Side-chain swaps in an antibody Fv against a DUF1653 domain

The target was a bacterial DUF1653 domain-containing protein.

Target sequence: MLKAGTYQHFKGNLYQVLHLARHSETEEYLVVYHPQANPTDIWVRPLSMFDETITREGKTFKRFTFIE

Starting heavy and light chains, each numbered sequentially: VH: QVKLQQSGAEFVKAGASVKLSCKTSGYTFTDLAIHWVKQSPGQGLEWIGEIDPESGEINYNQKFKGKATLTVDKSSSTAYMHLNSLTSEDSAVYYCTSFPNQIWSWGQGTTVTVSS VL: DIELTQSPLSLPVSLGDQASISCTSSQSLSPKILMYLLHWYLQKPGQSPKLLIYTGSNRLSGVPDRFSGSGSGTDFTLKISRVEAADLGIYFCSQLLNGTLTFGGGTKLEIK

Backbone model:
Amino acid sequence: MLKAGTYQHFKGNLYQVLHLARHSETEEYLVVYHPQANPTDIWVRPLSMFDETITREGKTFKRFTFIE
Amino acid sequence: QVKLQQSGAEFVKAGASVKLSCKTSGYTFTDLAIHWVKQSPGQGLEWIGEIDPESGEINYNQKFKGKATLTVDKSSSTAYMHLNSLTSEDSAVYYCTSFPNQIWSWGQGTTVTVSS
Amino acid sequence: DIELTQSPLSLPVSLGDQASISCTSSQSLSPKILMYLLHWYLQKPGQSPKLLIYTGSNRLSGVPDRFSGSGSGTDFTLKISRVEAADLGIYFCSQLLNGTLTFGGGTKLEIK
């Protein structure tokens, strides 16, 4: 369950999540989002990759962290 | 555990160039941008720019375009900043910094002293 | 252009006093986003900046609980409830937004 709103990528940049879309053939959920700084640069990413937990050096963190 | 180790002090003549290094450890080098910051005596902290070690993409403060050039060497987990055409105004402490897990870590700083 | 405005520039105190340092962001993002992006540092002479507070109010491990960060709108505050000699130095705030790292001008905490 992904909230629409502002997220921070673990590299520091902000993104806006607009929608959660469903691929009509595979039924995979896709996150529709853009960089906060460039609203016309629309991207999609599979929900599983967007909502991924990253493990580095024995620590875990989210690829994208919801802010509001 | 996260560490940014910077190269030693530089004493150079005006007009020369210098290349500063920042070796990282304790996190995956390509995960996070490396930022460079200048601190002159009696001045605050000035952001110079950032480089994404994975893509090589660079974002410069306009003030430092043409003065600073940022590069990385992935094989040694080291970031570099080249400063050209040095003047006395370039005499400062230069820091590298990065923020694994949203926690900013700073190098110890490299002092550059430019003599006329 | 993003600006962080700190006040005061100099803050003379006696040991045991409460100290309060202000940082105001020029950015028009929501207060919650601005607070999330805000960090506080202490720099002692001859040392690199040391992180104290990240994301507006979270103390880094090992930072005493007499340090607290808070925010209202675009205004952010670092408070020190009982100043000790180890707390003296220059404090500054920072934000990373759109790939740009911005710093406040600094506040020197010093003995009267």

All structures and binding outcomes here are computed predictions, with no experiment behind them.

1. The first variant put tyrosine in place of light Lys32, a CDR-L1 residue that lay against target Glu68. Predicted binding was weaker, and the starting design remained the baseline. No reliable pose emerged, but removing a flexible, positive side chain from beside a carboxylate plausibly hurt.

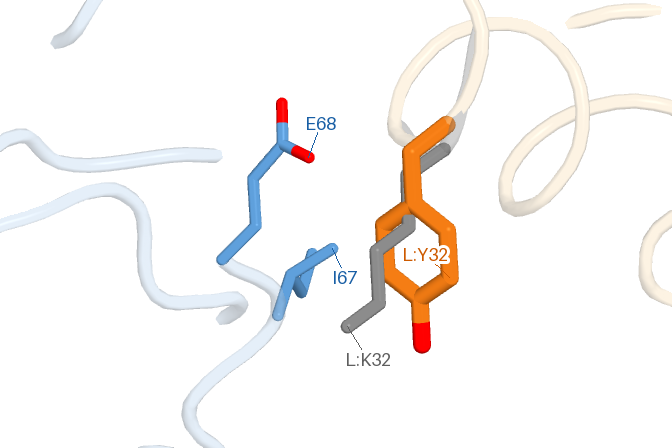
Tyrosine in place of light Lys32 near target Ile67 and Glu68, with the old side chain gray, the new one orange and the target blue. The close-ups each come from a single predicted structure, whose polar contacts are dashed; a bond that most other predictions lack is treated as absent in the text.

2. Tryptophan went in place of heavy Leu32, which had no consistent target contact from CDR-H1. This left predicted binding about the same. The indole reached target Phe10 and Phe61, and heavy Asn101 met target Lys59, but heavy Asp52 lost its salt bridge to target Lys11. Gains and losses may have cancelled.

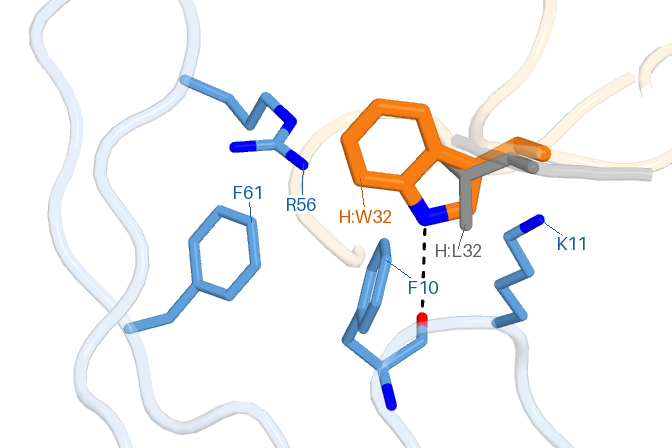
Tryptophan in place of heavy Leu32, with target Phe10, Lys11, Arg56 and Phe61.

3. Light Ile33, resting on the target's strand residues Thr6 and Glu68, became phenylalanine. The swap weakened predicted binding. The complex could not be modelled with confidence, so it is only a guess that the ring was too bulky for this spot.

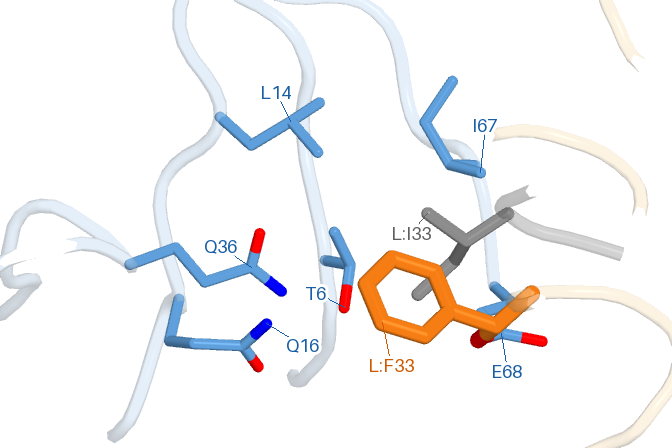
Phenylalanine in place of light Ile33, with target Thr6, Leu14, Gln16, Gln36, Ile67 and Glu68.

4. Valine was tried in place of light Ser30, which hydrogen-bonded to target Glu68. Binding was predicted to be weaker, and the pose was uncertain. Valine has no hydroxyl to offer a carboxylate, which probably mattered.

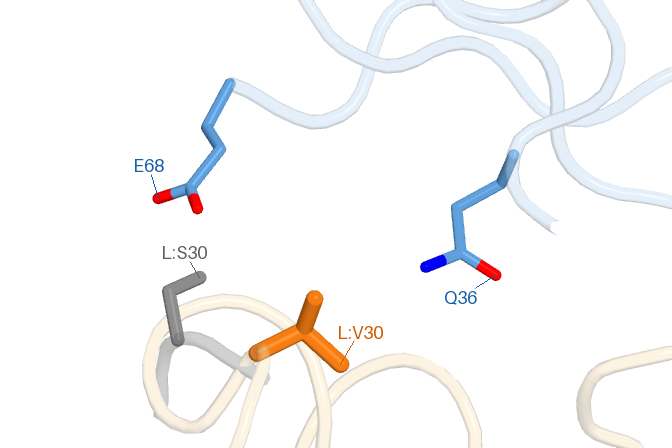
Valine in place of light Ser30, overlaid on the baseline pose, with target Gln36 and Glu68.

5. In CDR-H2, arginine replaced heavy Glu54, a salt-bridge partner of target Lys11. Predicted binding came out weaker. There was no dependable pose to inspect, but reversing the charge would be expected to turn attraction to the lysine into repulsion.

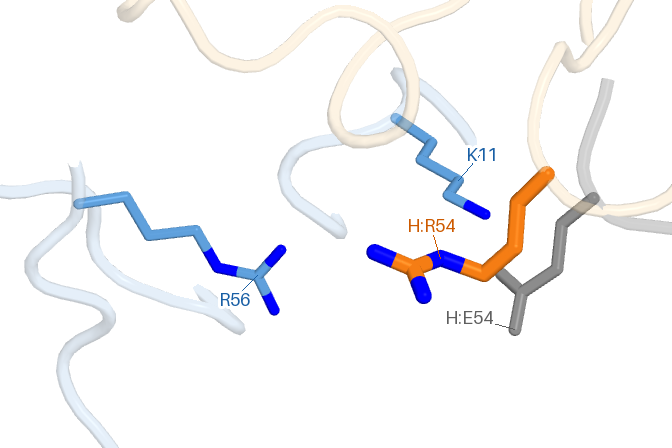
Arginine in place of heavy Glu54, with target Lys11 and Arg56.

6. This variant had arginine in place of light Lys32, the neighbor of target Glu68. Predicted binding was stronger, and it became the baseline. Arginine kept that contact and added a hydrogen bond to the backbone of target Ile67. Unlike tyrosine, it preserved the positive charge, and its guanidinium likely supplied a better-placed donor.

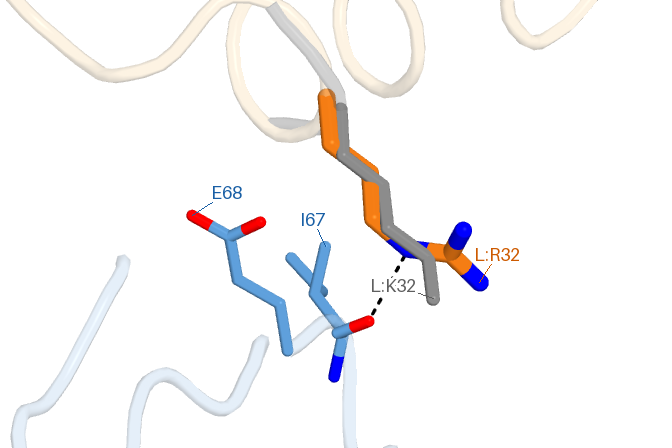
Arginine in place of light Lys32, with target Ile67 and Glu68.

7. Light Leu29, which only grazed target Gln36, was swapped for isoleucine. The result was weaker predicted binding, with no trustworthy pose. So marginal a contact did not explain the loss; perhaps branching nearer the backbone disturbed CDR-L1.

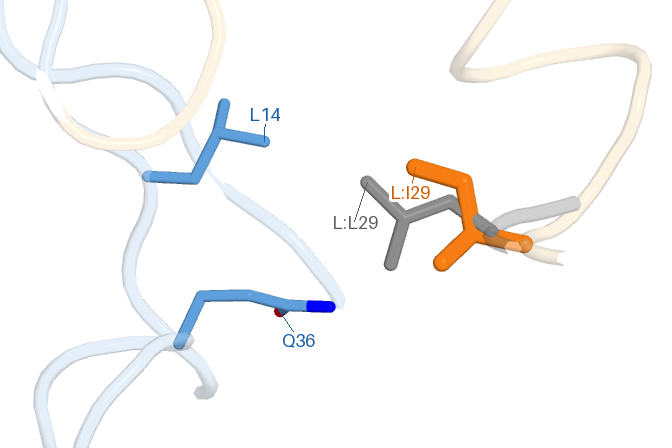
Isoleucine in place of light Leu29, with target Leu14 and Gln36.

8. Serine went in place of heavy Asp52, the other CDR-H2 carboxylate paired with target Lys11. Predicted binding was much weaker. The pose was too uncertain to read, but serine, being both smaller and neutral, may have left the lysine with too little support of any kind.

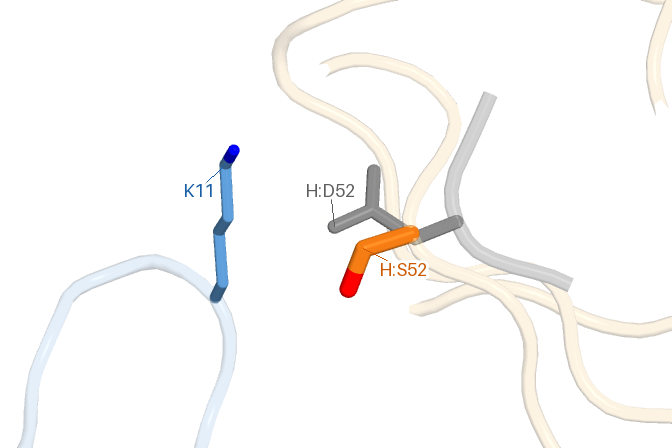
Serine in place of heavy Asp52, with target Lys11.

9. In CDR-H3, leucine replaced heavy Pro100, which made no lasting contact with the target. Predicted binding became much stronger, giving a new baseline. Leucine settled against target Phe10 and Phe61, and heavy Phe99 also reached that Phe10. Heavy Tyr27 gained contact with target Glu57, and heavy Thr28 a hydrogen bond to it. Covering two aromatic rings with an aliphatic side chain probably drove the gain, though removing proline may also have let the loop adjust.

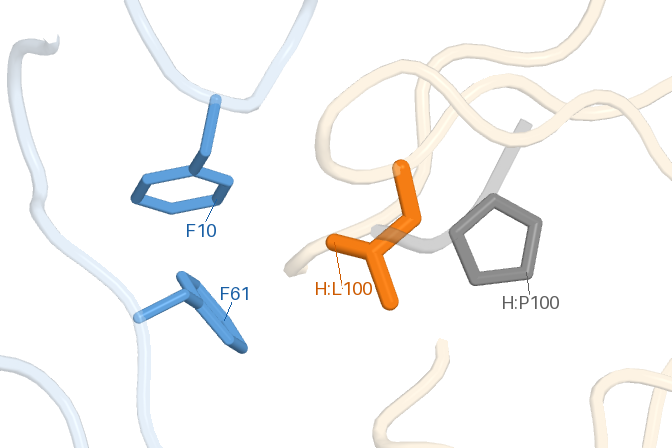
Leucine in place of heavy Pro100, with target Phe10 and Phe61.

10. Heavy Tyr27, now lying against target Glu57 and Lys59, was changed to lysine. Predicted binding hardly moved, so the baseline stood. The lysine merely brushed target Glu57, and heavy Thr28 lost its hydrogen bond there, suggesting that these contacts contributed little.

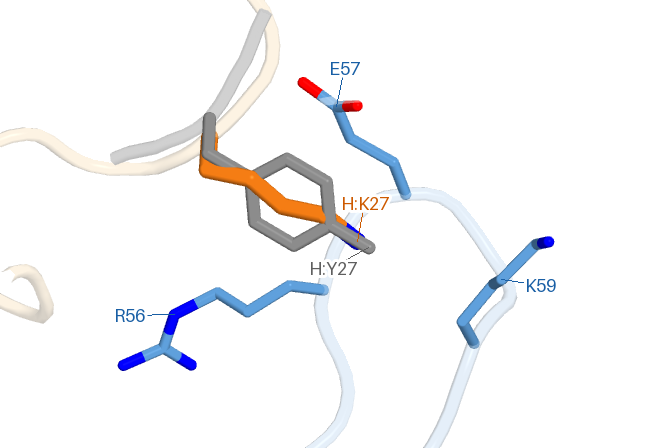
Lysine in place of heavy Tyr27, with target Arg56, Glu57 and Lys59.

11. Aspartate took the place of heavy Thr28, the hydrogen-bond partner of target Glu57. There was no appreciable change in predicted binding, and the threonine stayed. Aspartate scarcely reached target Arg56 or Glu57, and heavy Gln102 lost its hydrogen bond to target Gln8. This part of CDR-H1 again seemed tolerant.

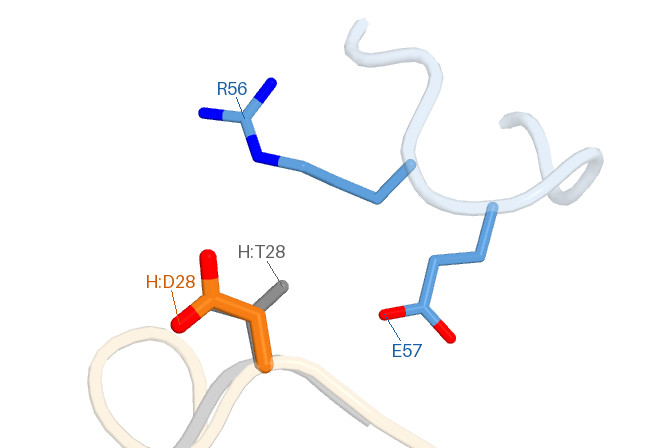
Aspartate in place of heavy Thr28, with target Arg56 and Glu57.

12. Two swaps came together: glycine in place of heavy Asp31 and leucine in place of heavy Asn101. The aspartate had touched target Phe10 and salt-bridged target Arg56, while the asparagine had touched target Phe61 and shared a backbone hydrogen bond with target Phe10. The pair made predicted binding weaker. Glycine kept only glancing contacts. The new leucine met target Lys59 and Phe61 but lacked the backbone bond, and heavy Leu100 left both target phenylalanines. Those losses plausibly outweighed the new contact, though neither swap could be singled out.

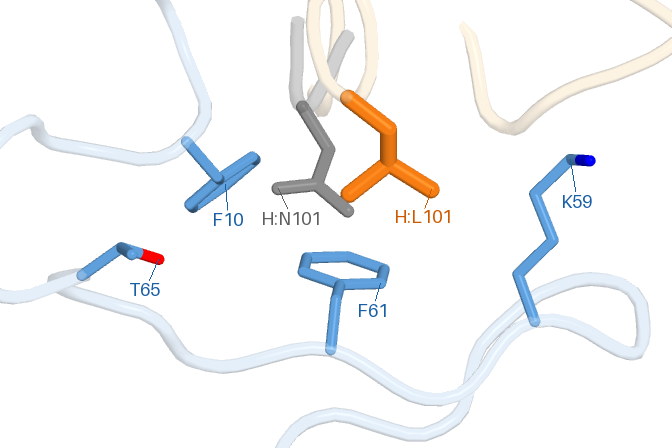
Leucine in place of heavy Asn101, with target Phe10, Lys59, Phe61 and Thr65.

13. This variant combined threonine in place of heavy Asp52, which both leaned on and salt-bridged target Lys11, with leucine in place of light Asn98, which hydrogen-bonded target Gln36 and touched target Ala37. Predicted binding held about level, and neither swap was kept. Both new side chains retained the same partners through packing alone. Heavy Thr28 gained a backbone hydrogen bond to target Glu57, while heavy Gln102 lost its bond to target Gln8. Threonine's extra methyl may have supported the lysine as serine could not, or the leucine may have offset a loss.

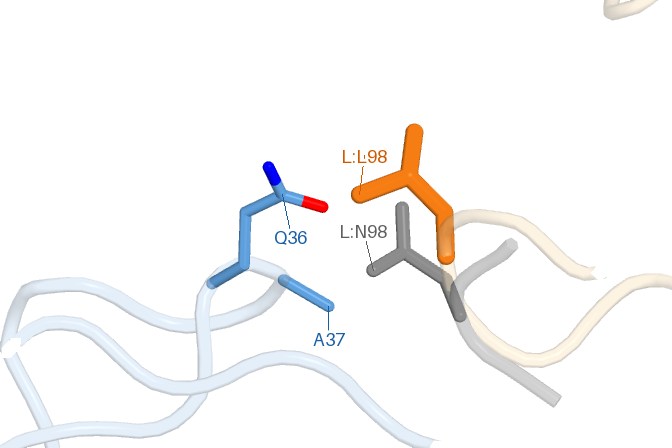
Leucine in place of light Asn98, with target Gln36 and Ala37.

14. Lysine replaced heavy Phe99, whose ring spanned target Phe10, Lys11 and Gly12. Binding was predicted to be far weaker. The lysine only hydrogen-bonded the backbone of target Phe10, a residue that lost both its packing with heavy Leu100 and its backbone bond to heavy Asn101. Heavy Leu100 picked up target Lys59, and heavy Tyr27 traded packing on target Glu57 for a backbone bond. The ring had apparently held this whole cluster together.

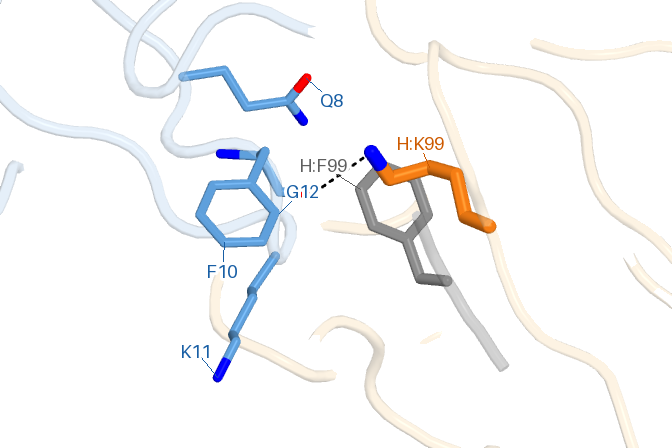
Lysine in place of heavy Phe99, with target Gln8, Phe10, Lys11 and Gly12.

15. Asparagine went in place of heavy Gln102, which hydrogen-bonded target Gln8, together with lysine in place of light Asn58, a CDR-L2 residue with no regular target contact. Stronger predicted binding made this the baseline. The shorter amide kept its bond and the lysine stayed uninvolved, while heavy Thr28 gained packing on target Arg56 and a backbone bond to target Glu57. A subtle repositioning may have helped, but the contacts did not reveal which swap was responsible.

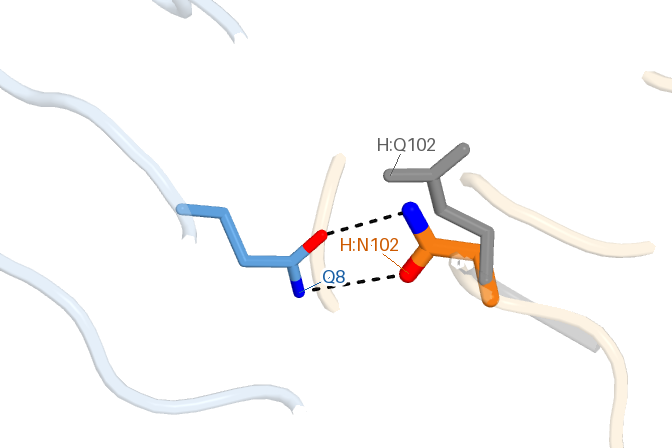
Asparagine in place of heavy Gln102, with target Gln8.

16. Heavy Asp52, still packed and paired with target Lys11, became arginine. Predicted binding turned much weaker, despite new hydrogen bonds to target Asn13 and the backbone of target Lys11. Heavy Tyr27 lost target Lys59, and heavy Thr28 lost both recently gained contacts. A long cation beside the lysine probably pushed the heavy chain out of position.

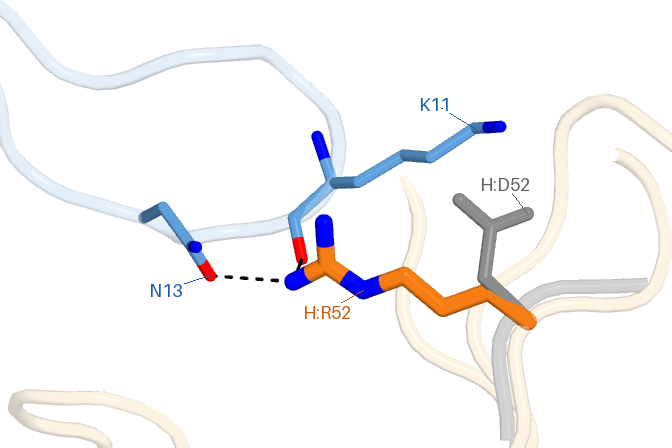
Arginine in place of heavy Asp52, with target Lys11 and Asn13.

17. Glutamate replaced heavy Asp31, which touched target Phe10 and Arg56 and salt-bridged the latter, and aspartate replaced heavy Asn102, the partner of target Gln8. Together they gave far weaker predicted binding. Glutamate preserved the old contacts, but aspartate all but lost target Gln8, and heavy Thr28 lost its packing on target Arg56 and both bonds to target Glu57. Either the longer acid or the new charge in CDR-H3 could have been at fault.

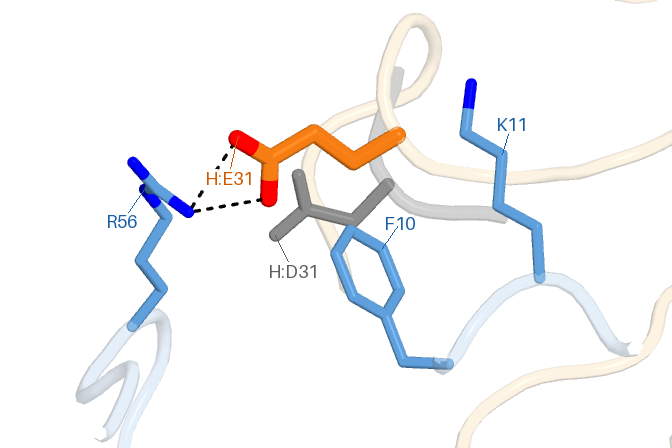
Glutamate in place of heavy Asp31, with target Phe10, Lys11 and Arg56.

The best design was variant 15, carrying heavy Leu100 and Asn102 with light Arg32 and Lys58. Its predicted binding was much stronger than the starting design's, and its interface was modelled with confidence, although the bond from light Arg32 to target Ile67 no longer appeared.

Final sequences: VH: QVKLQQSGAEFVKAGASVKLSCKTSGYTFTDLAIHWVKQSPGQGLEWIGEIDPESGEINYNQKFKGKATLTVDKSSSTAYMHLNSLTSEDSAVYYCTSFLNNIWSWGQGTTVTVSS VL: DIELTQSPLSLPVSLGDQASISCTSSQSLSPRILMYLLHWYLQKPGQSPKLLIYTGSKRLSGVPDRFSGSGSGTDFTLKISRVEAADLGIYFCSQLLNGTLTFGGGTKLEIK

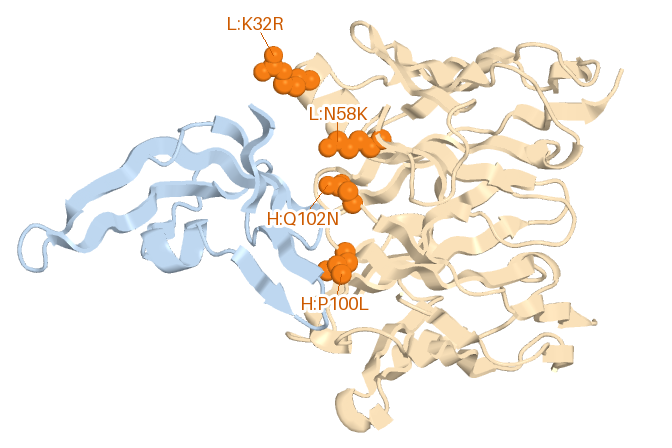
The final complex, with the target pale blue, the binder pale orange and the side chains that differ from the start as orange spheres.

Above all, the predictions favored hydrophobic cover from CDR-H3: an aromatic ring at heavy 99 across target residues 10 to 12, and leucine at heavy 100 against target Phe10 and Phe61. Around this core they favored acids at heavy 52 and 54 for target Lys11, although threonine at 52 was tolerated in one paired swap. The best design also had aspartate at heavy 31 for target Arg56 and small amides at heavy 101 and 102, positions tested only in pairs. Near target Glu68, the preference was for a hydroxyl at light 30, arginine at light 32 and isoleucine at light 33. Heavy 27 and 28 were more forgiving.

The predictions disfavored positive charges beside target Lys11, serine at heavy 52, aromatic rings at light 32 or 33, and isoleucine at light 29. New contacts brought no predicted gain when they came at the expense of those around target Phe10 and Lys11.